Minibinder design against a Streptomyces STAS domain

The target was a STAS domain-containing protein from Streptomyces, and the sequence used may be just one domain of it. Its site was a mostly helical surface with adjoining loops, where hydrophobic side chains lay among charged ones.

Target sequence: MEATHARTAQEAVVTLDPHRSTQNAPVWIAEAGGRHAVLAFSGTLDSDALQVLEELLMDPRLREPTDWTLEMSGLENIDLASAYALMRAVTRAPKPVSLTVRGARPAVHRVLRQAGLDTVVTYAE

Starting binder, 67 residues: SEREELLRLRRRIQNFLRLASELARRIRAGAGPGDRRAARQLRAIRRIKRHARDDLADTIRRLEALS

This is the structural model for those sequences.
């Protein structure tokens, strides 16, 4: 039959933090449940966003998931410092993280490669 | 192996530090007096480089522990 169990569990987790606005944030936790976390990106991650990104990467919801997806289809640009912050978070995670990057444009891919993230990631559409 | 992964990590951090230093030089060379955007960029680069230097030192200590 269908895989309804997994979808149901995801729905129960997604709505736990209604005060967090994604309207103006360049990065947010779109899902965090069980073994899977999704970080979504939009617009530009530049030097002004670095501290916001670093604080998000310290969020307790990211401690347990071992499968991270970076949803980057909405991300136009990322600077080198932000890309390193991502690489740092993945490599310093308490458990090994399997990282998937979805929808990253060529310019974003280049910066992720410069920061060394390319060697620990699986790319997907 | 853990040792091979740590060697790769060390290389990635070293390469990042080189690229970050090159970027900082280009920003300084292009900035005029009172350029607030350049100042913000340089502060962010300095901060993340500090983290990278700490990560590098930790990686080296872990490699030595595997000797």
């Amino acid at each position: 039959m269908e895989a309804t169990h997994a979808r149901t569990a995801q729905e129960a987790v997604v709505t736990l933090d209604p005060h967090r606005s994604t309207q103006n944030a360049p990065v947010w936790i779109a899902e965090a449940g069980g073994r899977h976390a999704v970080l979504a990106f939009s617009g530009t991650l530049d030097s002004d966003a670095l501290q916001v990104l670093e604080e998000l990467l310290m969020d307790p919801r990211l401690r347990e998931p071992t499968d991270w997806t970076l949803e980057m289809s909405g991300l136009e640009n990322i600077d080198l410092a932000s890309a390193y912050a991502l690489m740092r978070a993945v490599t310093r995670a308490p458990k090994p993280v399997s990282l998937t990057v979805r929808g990253a444009r060529p310019a974003v891919h280049r910066v992720l490669r410069q920061a060394g993230l390319d060697t620990v990631v699986t790319y997907a559409e | 192996s853990e040792r091979e992964e740590l060697l790769r990590l060390r290389r990635r951090i070293q390469n990042f530090l080189r690229l970050a230093s090159e970027l900082a030089r280009r920003i300084r060379a292009g900035a005029g007096p009172g350029d607030r955007r350049a100042a913000r960029q340089l502060r962010a680069i300095r901060r993340i480089k500090r983290h990278a230097r700490d990560d590098l030192a930790d990686t080296i200590r872990r490699l030595e522990a595997l000797s």

The binder's first helix lay against target residues L80, Y84, M87, T91 and the stretch around G116. Its second helix ran from the target's S47 and D48, past A81 and Y84, to R88 and R92. All structures and binding outcomes here were computed, and none was measured in the lab. Each round made one or two swaps in the binder and was compared with the working design, the best one up to that point.

Round 1 tried R47V and A52Y, and predicted affinity fell sharply. In the starting design, binder R47 formed a salt bridge with the target's E54, and binder A52 rested against the target's Y84. The variant could not be placed on the target with confidence. Valine cannot pair with a carboxylate, and tyrosine needs far more room than alanine, so either swap could have been responsible.

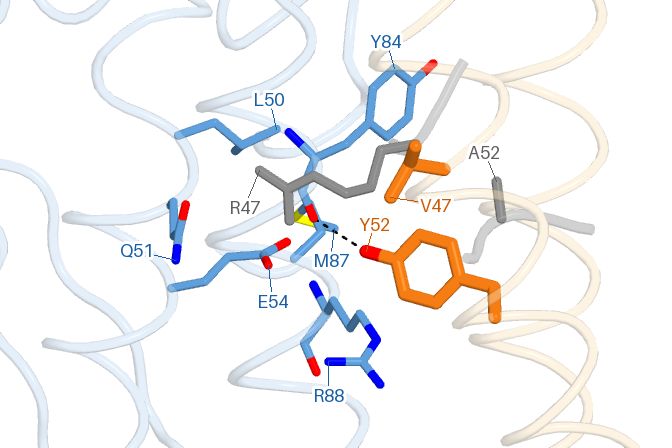
A52Y and R47V near target E54, Y84 and R88, with old side chains in gray, new ones in orange and target residues in blue. These views use one predicted model apiece and draw its polar contacts as dashes; the discussion ignores those that don't recur across predictions.

Round 2 combined L19A with R47A, leaving the binder far less likely to bind, by the model. Binder L19 had leaned on the target's Q114, so the alanines cut back a contact on the first helix and removed the charge facing target E54 on the second. No reliable pose emerged, and the two losses could not be separated.

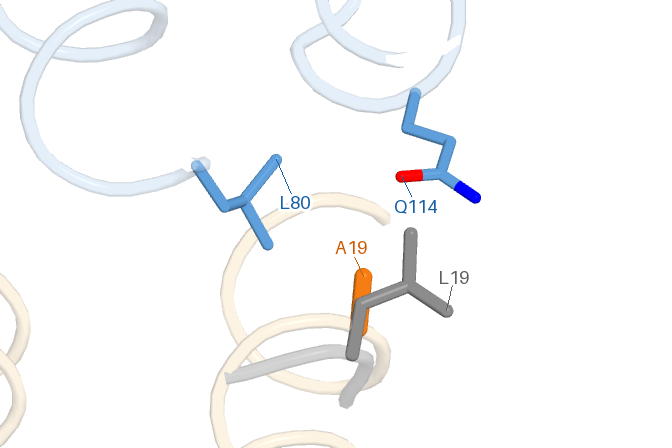
L19A beside target L80 and Q114.

In round 3, A52F alone brought a steep drop in predicted affinity. The model again found no convincing arrangement of the two proteins. Alanine's methyl group had sat directly against the target's Y84, and the likely explanation is that a phenyl ring did not fit there. Bulk at this position could also have been enough to account for round 1.

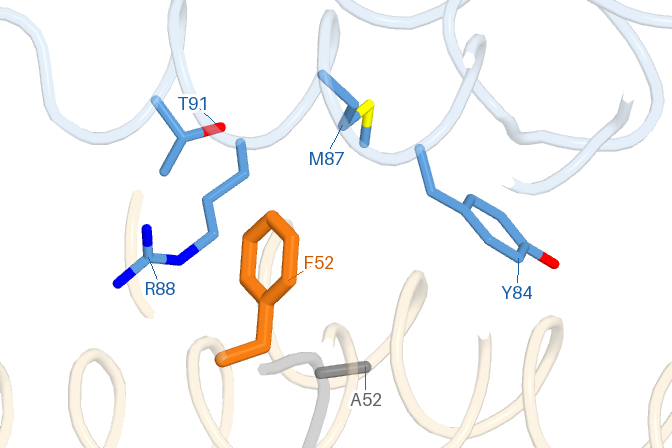
A52F with target Y84, M87, R88 and T91.

Round 4 introduced R12W and N15H, and predicted affinity fell a long way. Binder R12 had lain against the target's G116 and hydrogen bonded to its T119, while binder N15 only grazed target Q114. The variant's pose was too uncertain to read. A rigid indole may suit this loop poorly compared with a flexible arginine, though the histidine could have contributed.

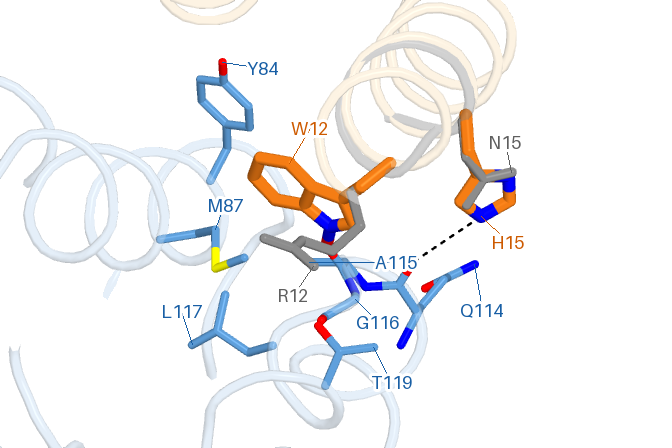
R12W and N15H beside target Q114, G116 and T119.

F16Y and D55W, in round 5, made binding much less likely, by the model. Binder F16 had nestled against the target's L80 and Y84. Binder D55 had hydrogen bonded to that same tyrosine and formed salt bridges with target R88 and R92. The swaps added a hydroxyl to a hydrophobic contact and replaced a well-paired charge with a large ring. With no dependable pose, either remained a plausible cause.

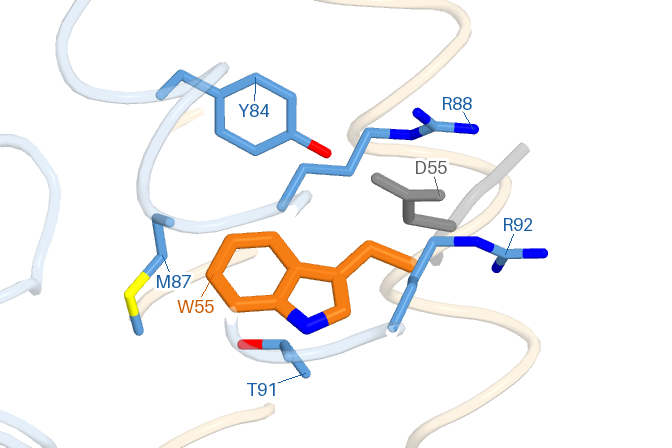
D55W with target Y84, R88 and R92.

Round 6 paired R12K with R37Y, and predicted affinity rose. Binder K12 lay against the target's G116 and T119, without the arginine's hydrogen bond to T119. Binder Y37 brushed target D46, where R37 had made no lasting contact. These modest changes did not clearly explain the gain, and neither swap was tested alone. Both were carried into the working design.

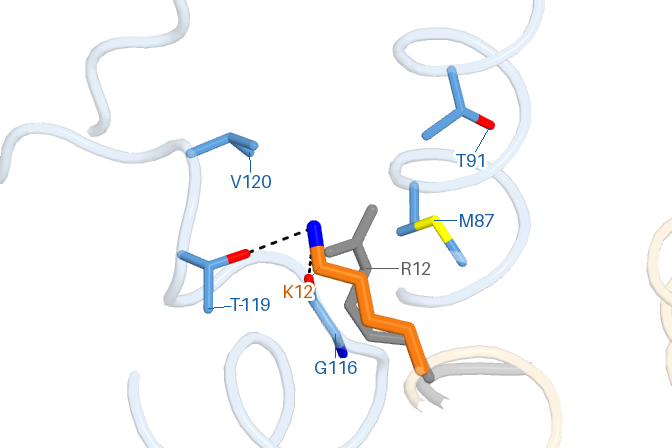
R12K near target G116, T119 and V120.

With I48M in round 7, the binder became more likely to bind, by the model. Binder I48 had sat against the target's A81, Y84 and A85, and methionine kept those contacts while also reaching target L50. Its longer, unbranched side chain probably followed this hydrophobic patch more easily. The swap was kept. In the updated model, binder K12 also hydrogen bonded to the backbone of target G116 and formed a salt bridge with target D118.

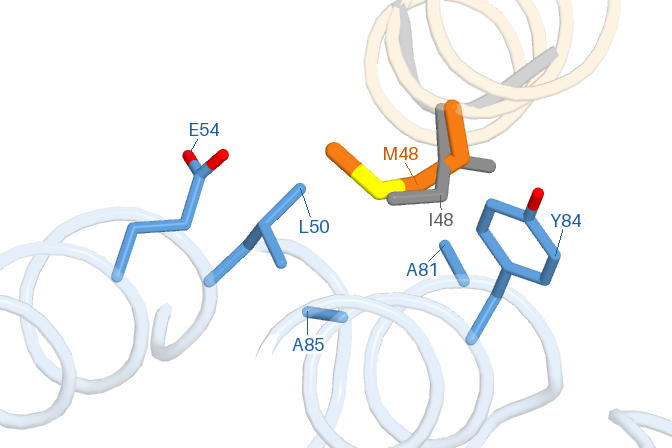
I48M among target L50, A81, Y84 and A85, with the old binder laid onto the new pose.

Round 8 made the swaps H51Q and D55Q, and predicted affinity dropped heavily. Binder H51 had rested on the target's R88, while binder D55 paired with target R88 and R92 and hydrogen bonded to target Y84. The model could not settle on a placement for the variant. Glutamine can hydrogen bond but has no charge, so losing the salt bridges is a reasonable explanation, although losing the histidine ring may have mattered too.

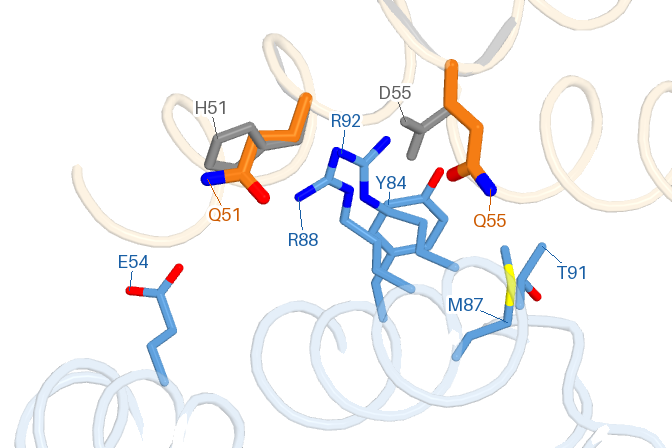
D55Q and H51Q near target Y84, R88 and R92, with the variant laid onto the earlier design's pose.

After K12Y and I45K in round 9, the model rated binding far less likely. The binder took up a different pose. Its residue 12 left the target's G116 and D118 and, as tyrosine, lay against target L50, E54, A81 and A85, hydrogen bonding to E54. Binder residue 45 went from a faint contact with target A81 to one with T91. As in round 4, an aromatic residue at position 12 accompanied a large loss, but again it was not the only change.

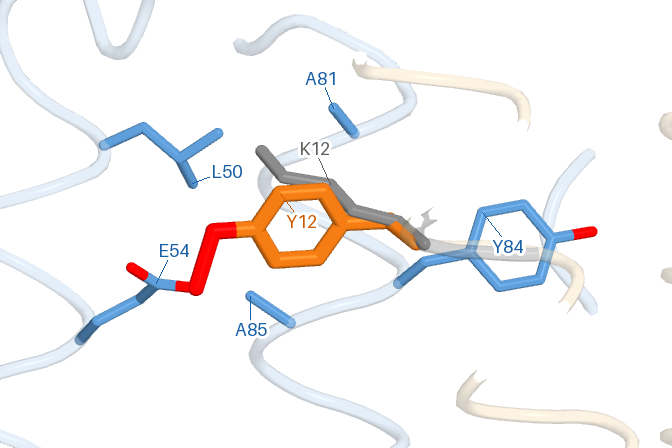
K12Y with target L50, E54, A81 and A85, with the old binder laid onto the new pose.

Round 10 tested K12A and M48G, and predicted affinity stayed about level. Binder A12 only skimmed the target's G116 and T119, with no salt bridge to D118. Binder G48 kept just a slight contact with target Y84 in place of methionine's broad one. The contacts did not explain why so much could be removed at so little cost. Evidently the model did not require either side chain, despite the earlier gains, and the working design was left as it was.

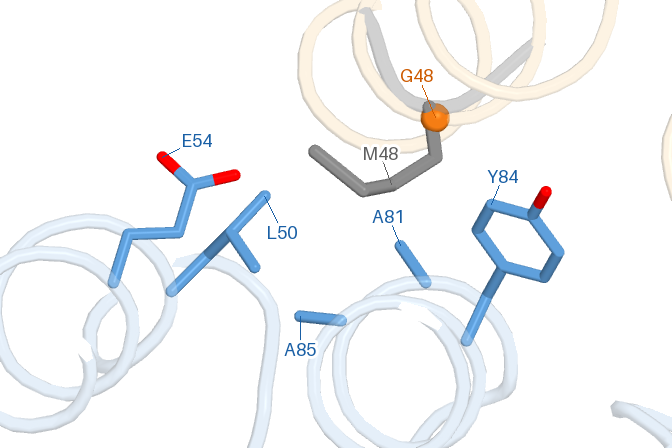
M48G facing target L50, A81, Y84 and A85.

L23E and R36E followed in round 11, with no real change in the modelled likelihood of binding. Binder L23 had touched the target's L80, and glutamate gave up that contact. Binder residue 36 had no consistent partner before or after. The leucine contact therefore seemed dispensable, perhaps because it lay at the rim of the interface. Neither swap was kept.

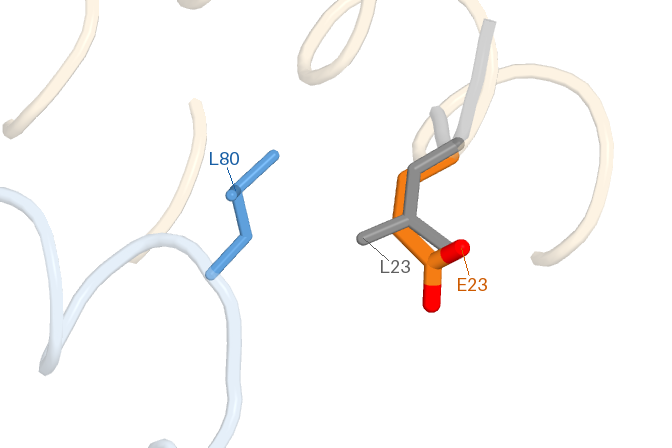
L23E next to target L80.

Round 12 changed only A44H, and predicted affinity fell. Binder A44 had fitted against the target's S47. Histidine kept that contact, added a hydrogen bond to the serine's backbone and reached target L50, so the contacts alone would have suggested a gain. One possibility is that the ring was awkward to accommodate where the two proteins came close together.

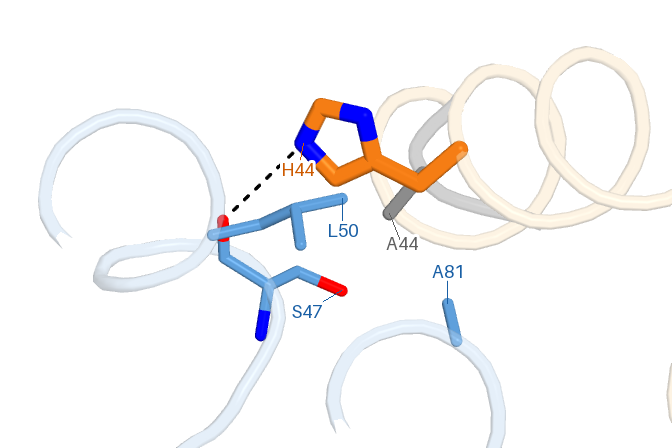
A44H with target S47, L50 and A81.

In round 13, R8K and Q41E left the binder about as likely to bind as before, by the model. Binder R8 had been in marginal contact with the target's D118, which lysine did not maintain. Binder residue 41 grazed target S47 as either glutamine or glutamate. Both positions appeared peripheral, and the swaps were not adopted.

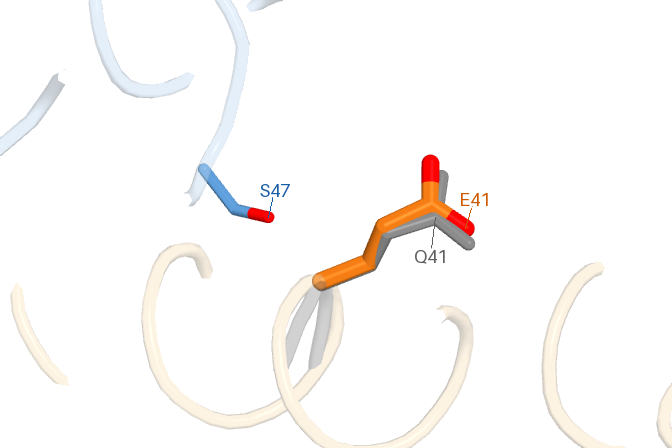
Q41E beside target S47.

Round 14 brought in I13V and A52M, and predicted affinity declined steeply. Binder V13 made the same light contacts with target Y84 and M87 as the isoleucine, and binder M52 still met Y84, but the pose shifted. Binder F16 picked up the target's A83, M87 and A115. Meanwhile, binder K12 lost its packing against target G116 and its salt bridge to D118, and binder R40 lost its salt bridge to target D48. Given round 3, the larger residue at 52 probably displaced the binder, though the valine could not be ruled out.

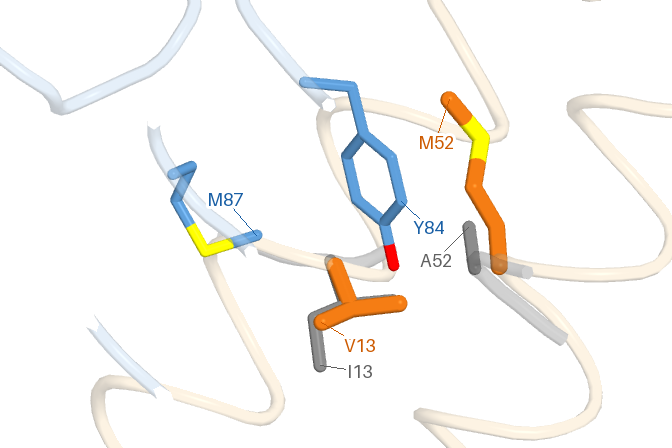
I13V and A52M against target Y84 and M87.

With L9R and Y37E in round 15, binding became less likely, by the model. Binder L9 had rested on the target's M87, whereas arginine only brushed T91 and V120. Binder E37 lost the tyrosine's light contacts with target D46 and S47, and binder A44 also came away from S47. A charged residue probably suited the methionine less well than leucine did, and glutamate may have been repelled by the target's D46. Their separate effects were unknown.

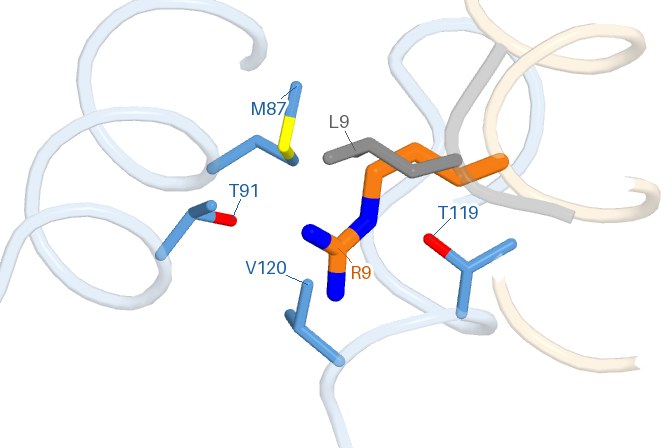
L9R near target M87, T91 and V120.

Round 16 put A52L together with D55W, and predicted affinity fell far below that of the working design. No trustworthy pose was found. Leucine added bulk where binder A52 met the target's Y84, and tryptophan removed the charge that paired with target R88 and R92. Both changes echoed earlier losses, so this round could not distinguish between them.

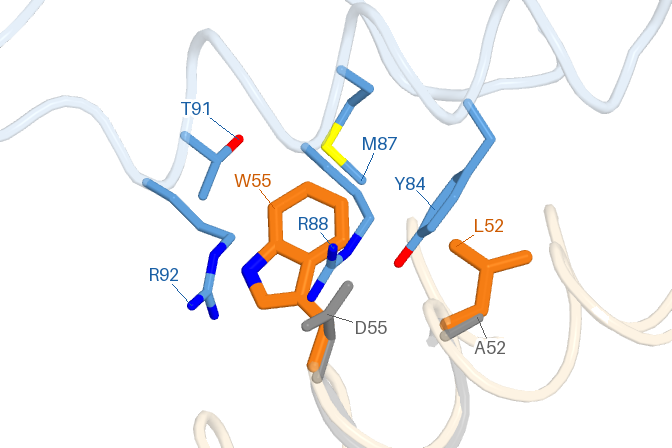
D55W and A52L near target Y84, R88 and R92, with the variant laid onto the earlier design's pose.

Round 17 tried R40N, and predicted affinity was essentially unchanged. Binder R40 had lain against the target's D48 and formed a salt bridge with it, while asparagine made a hydrogen bond to the same residue. A neutral polar partner apparently served about as well as a charged one. The swap was not kept.

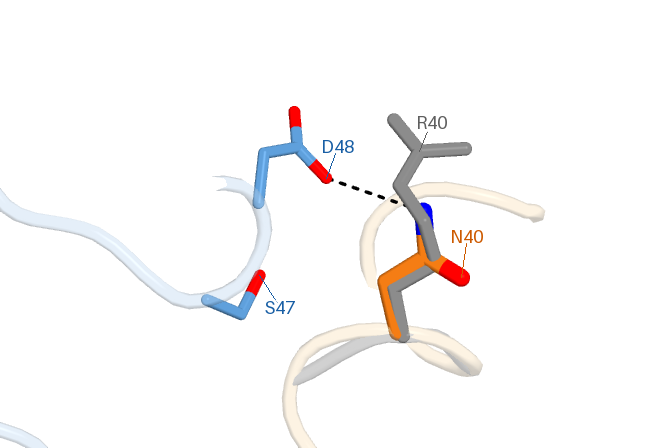
R40N with target S47 and D48.

The best design overall was the one from round 7, carrying R12K, R37Y and I48M. Its predicted affinity was far above that of the starting binder, and its interface was modelled with confidence.

Final binder: SEREELLRLRRKIQNFLRLASELARRIRAGAGPGDRYAARQLRAIRRMKRHARDDLADTIRRLEALS

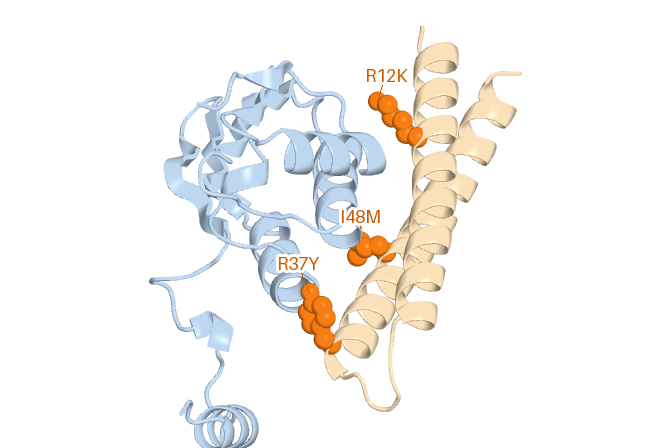
The whole final complex, with the target in pale blue, the binder in pale orange and the side chains that differ from the start as orange spheres.

Overall, the predictions favored a close fit around the target's Y84, which met binder F16, M48, A52 and D55. The clearest preference was for a small residue at binder position 52, since every variant with a larger one lost heavily. Alanine was also preferred to histidine at 44. Methionine improved on isoleucine at 48, opposite target L50, A81 and A85, although glycine was tolerated there alongside K12A.

Evidence from paired swaps was less certain. It favored keeping the binder's acidic D55 and neighboring H51 by the target's arginines, basic R47 opposite target E54, and hydrophobic L9, F16 and L19 along the first helix. Lysine or alanine was acceptable at binder position 12, position 40 could be basic or neutral and polar, and positions 8, 23, 36 and 41 tolerated the changes tried. The predictions argued against added bulk at 52 or 44 and, more tentatively, against aromatic residues at 12 or losing the charges at 47 and 55.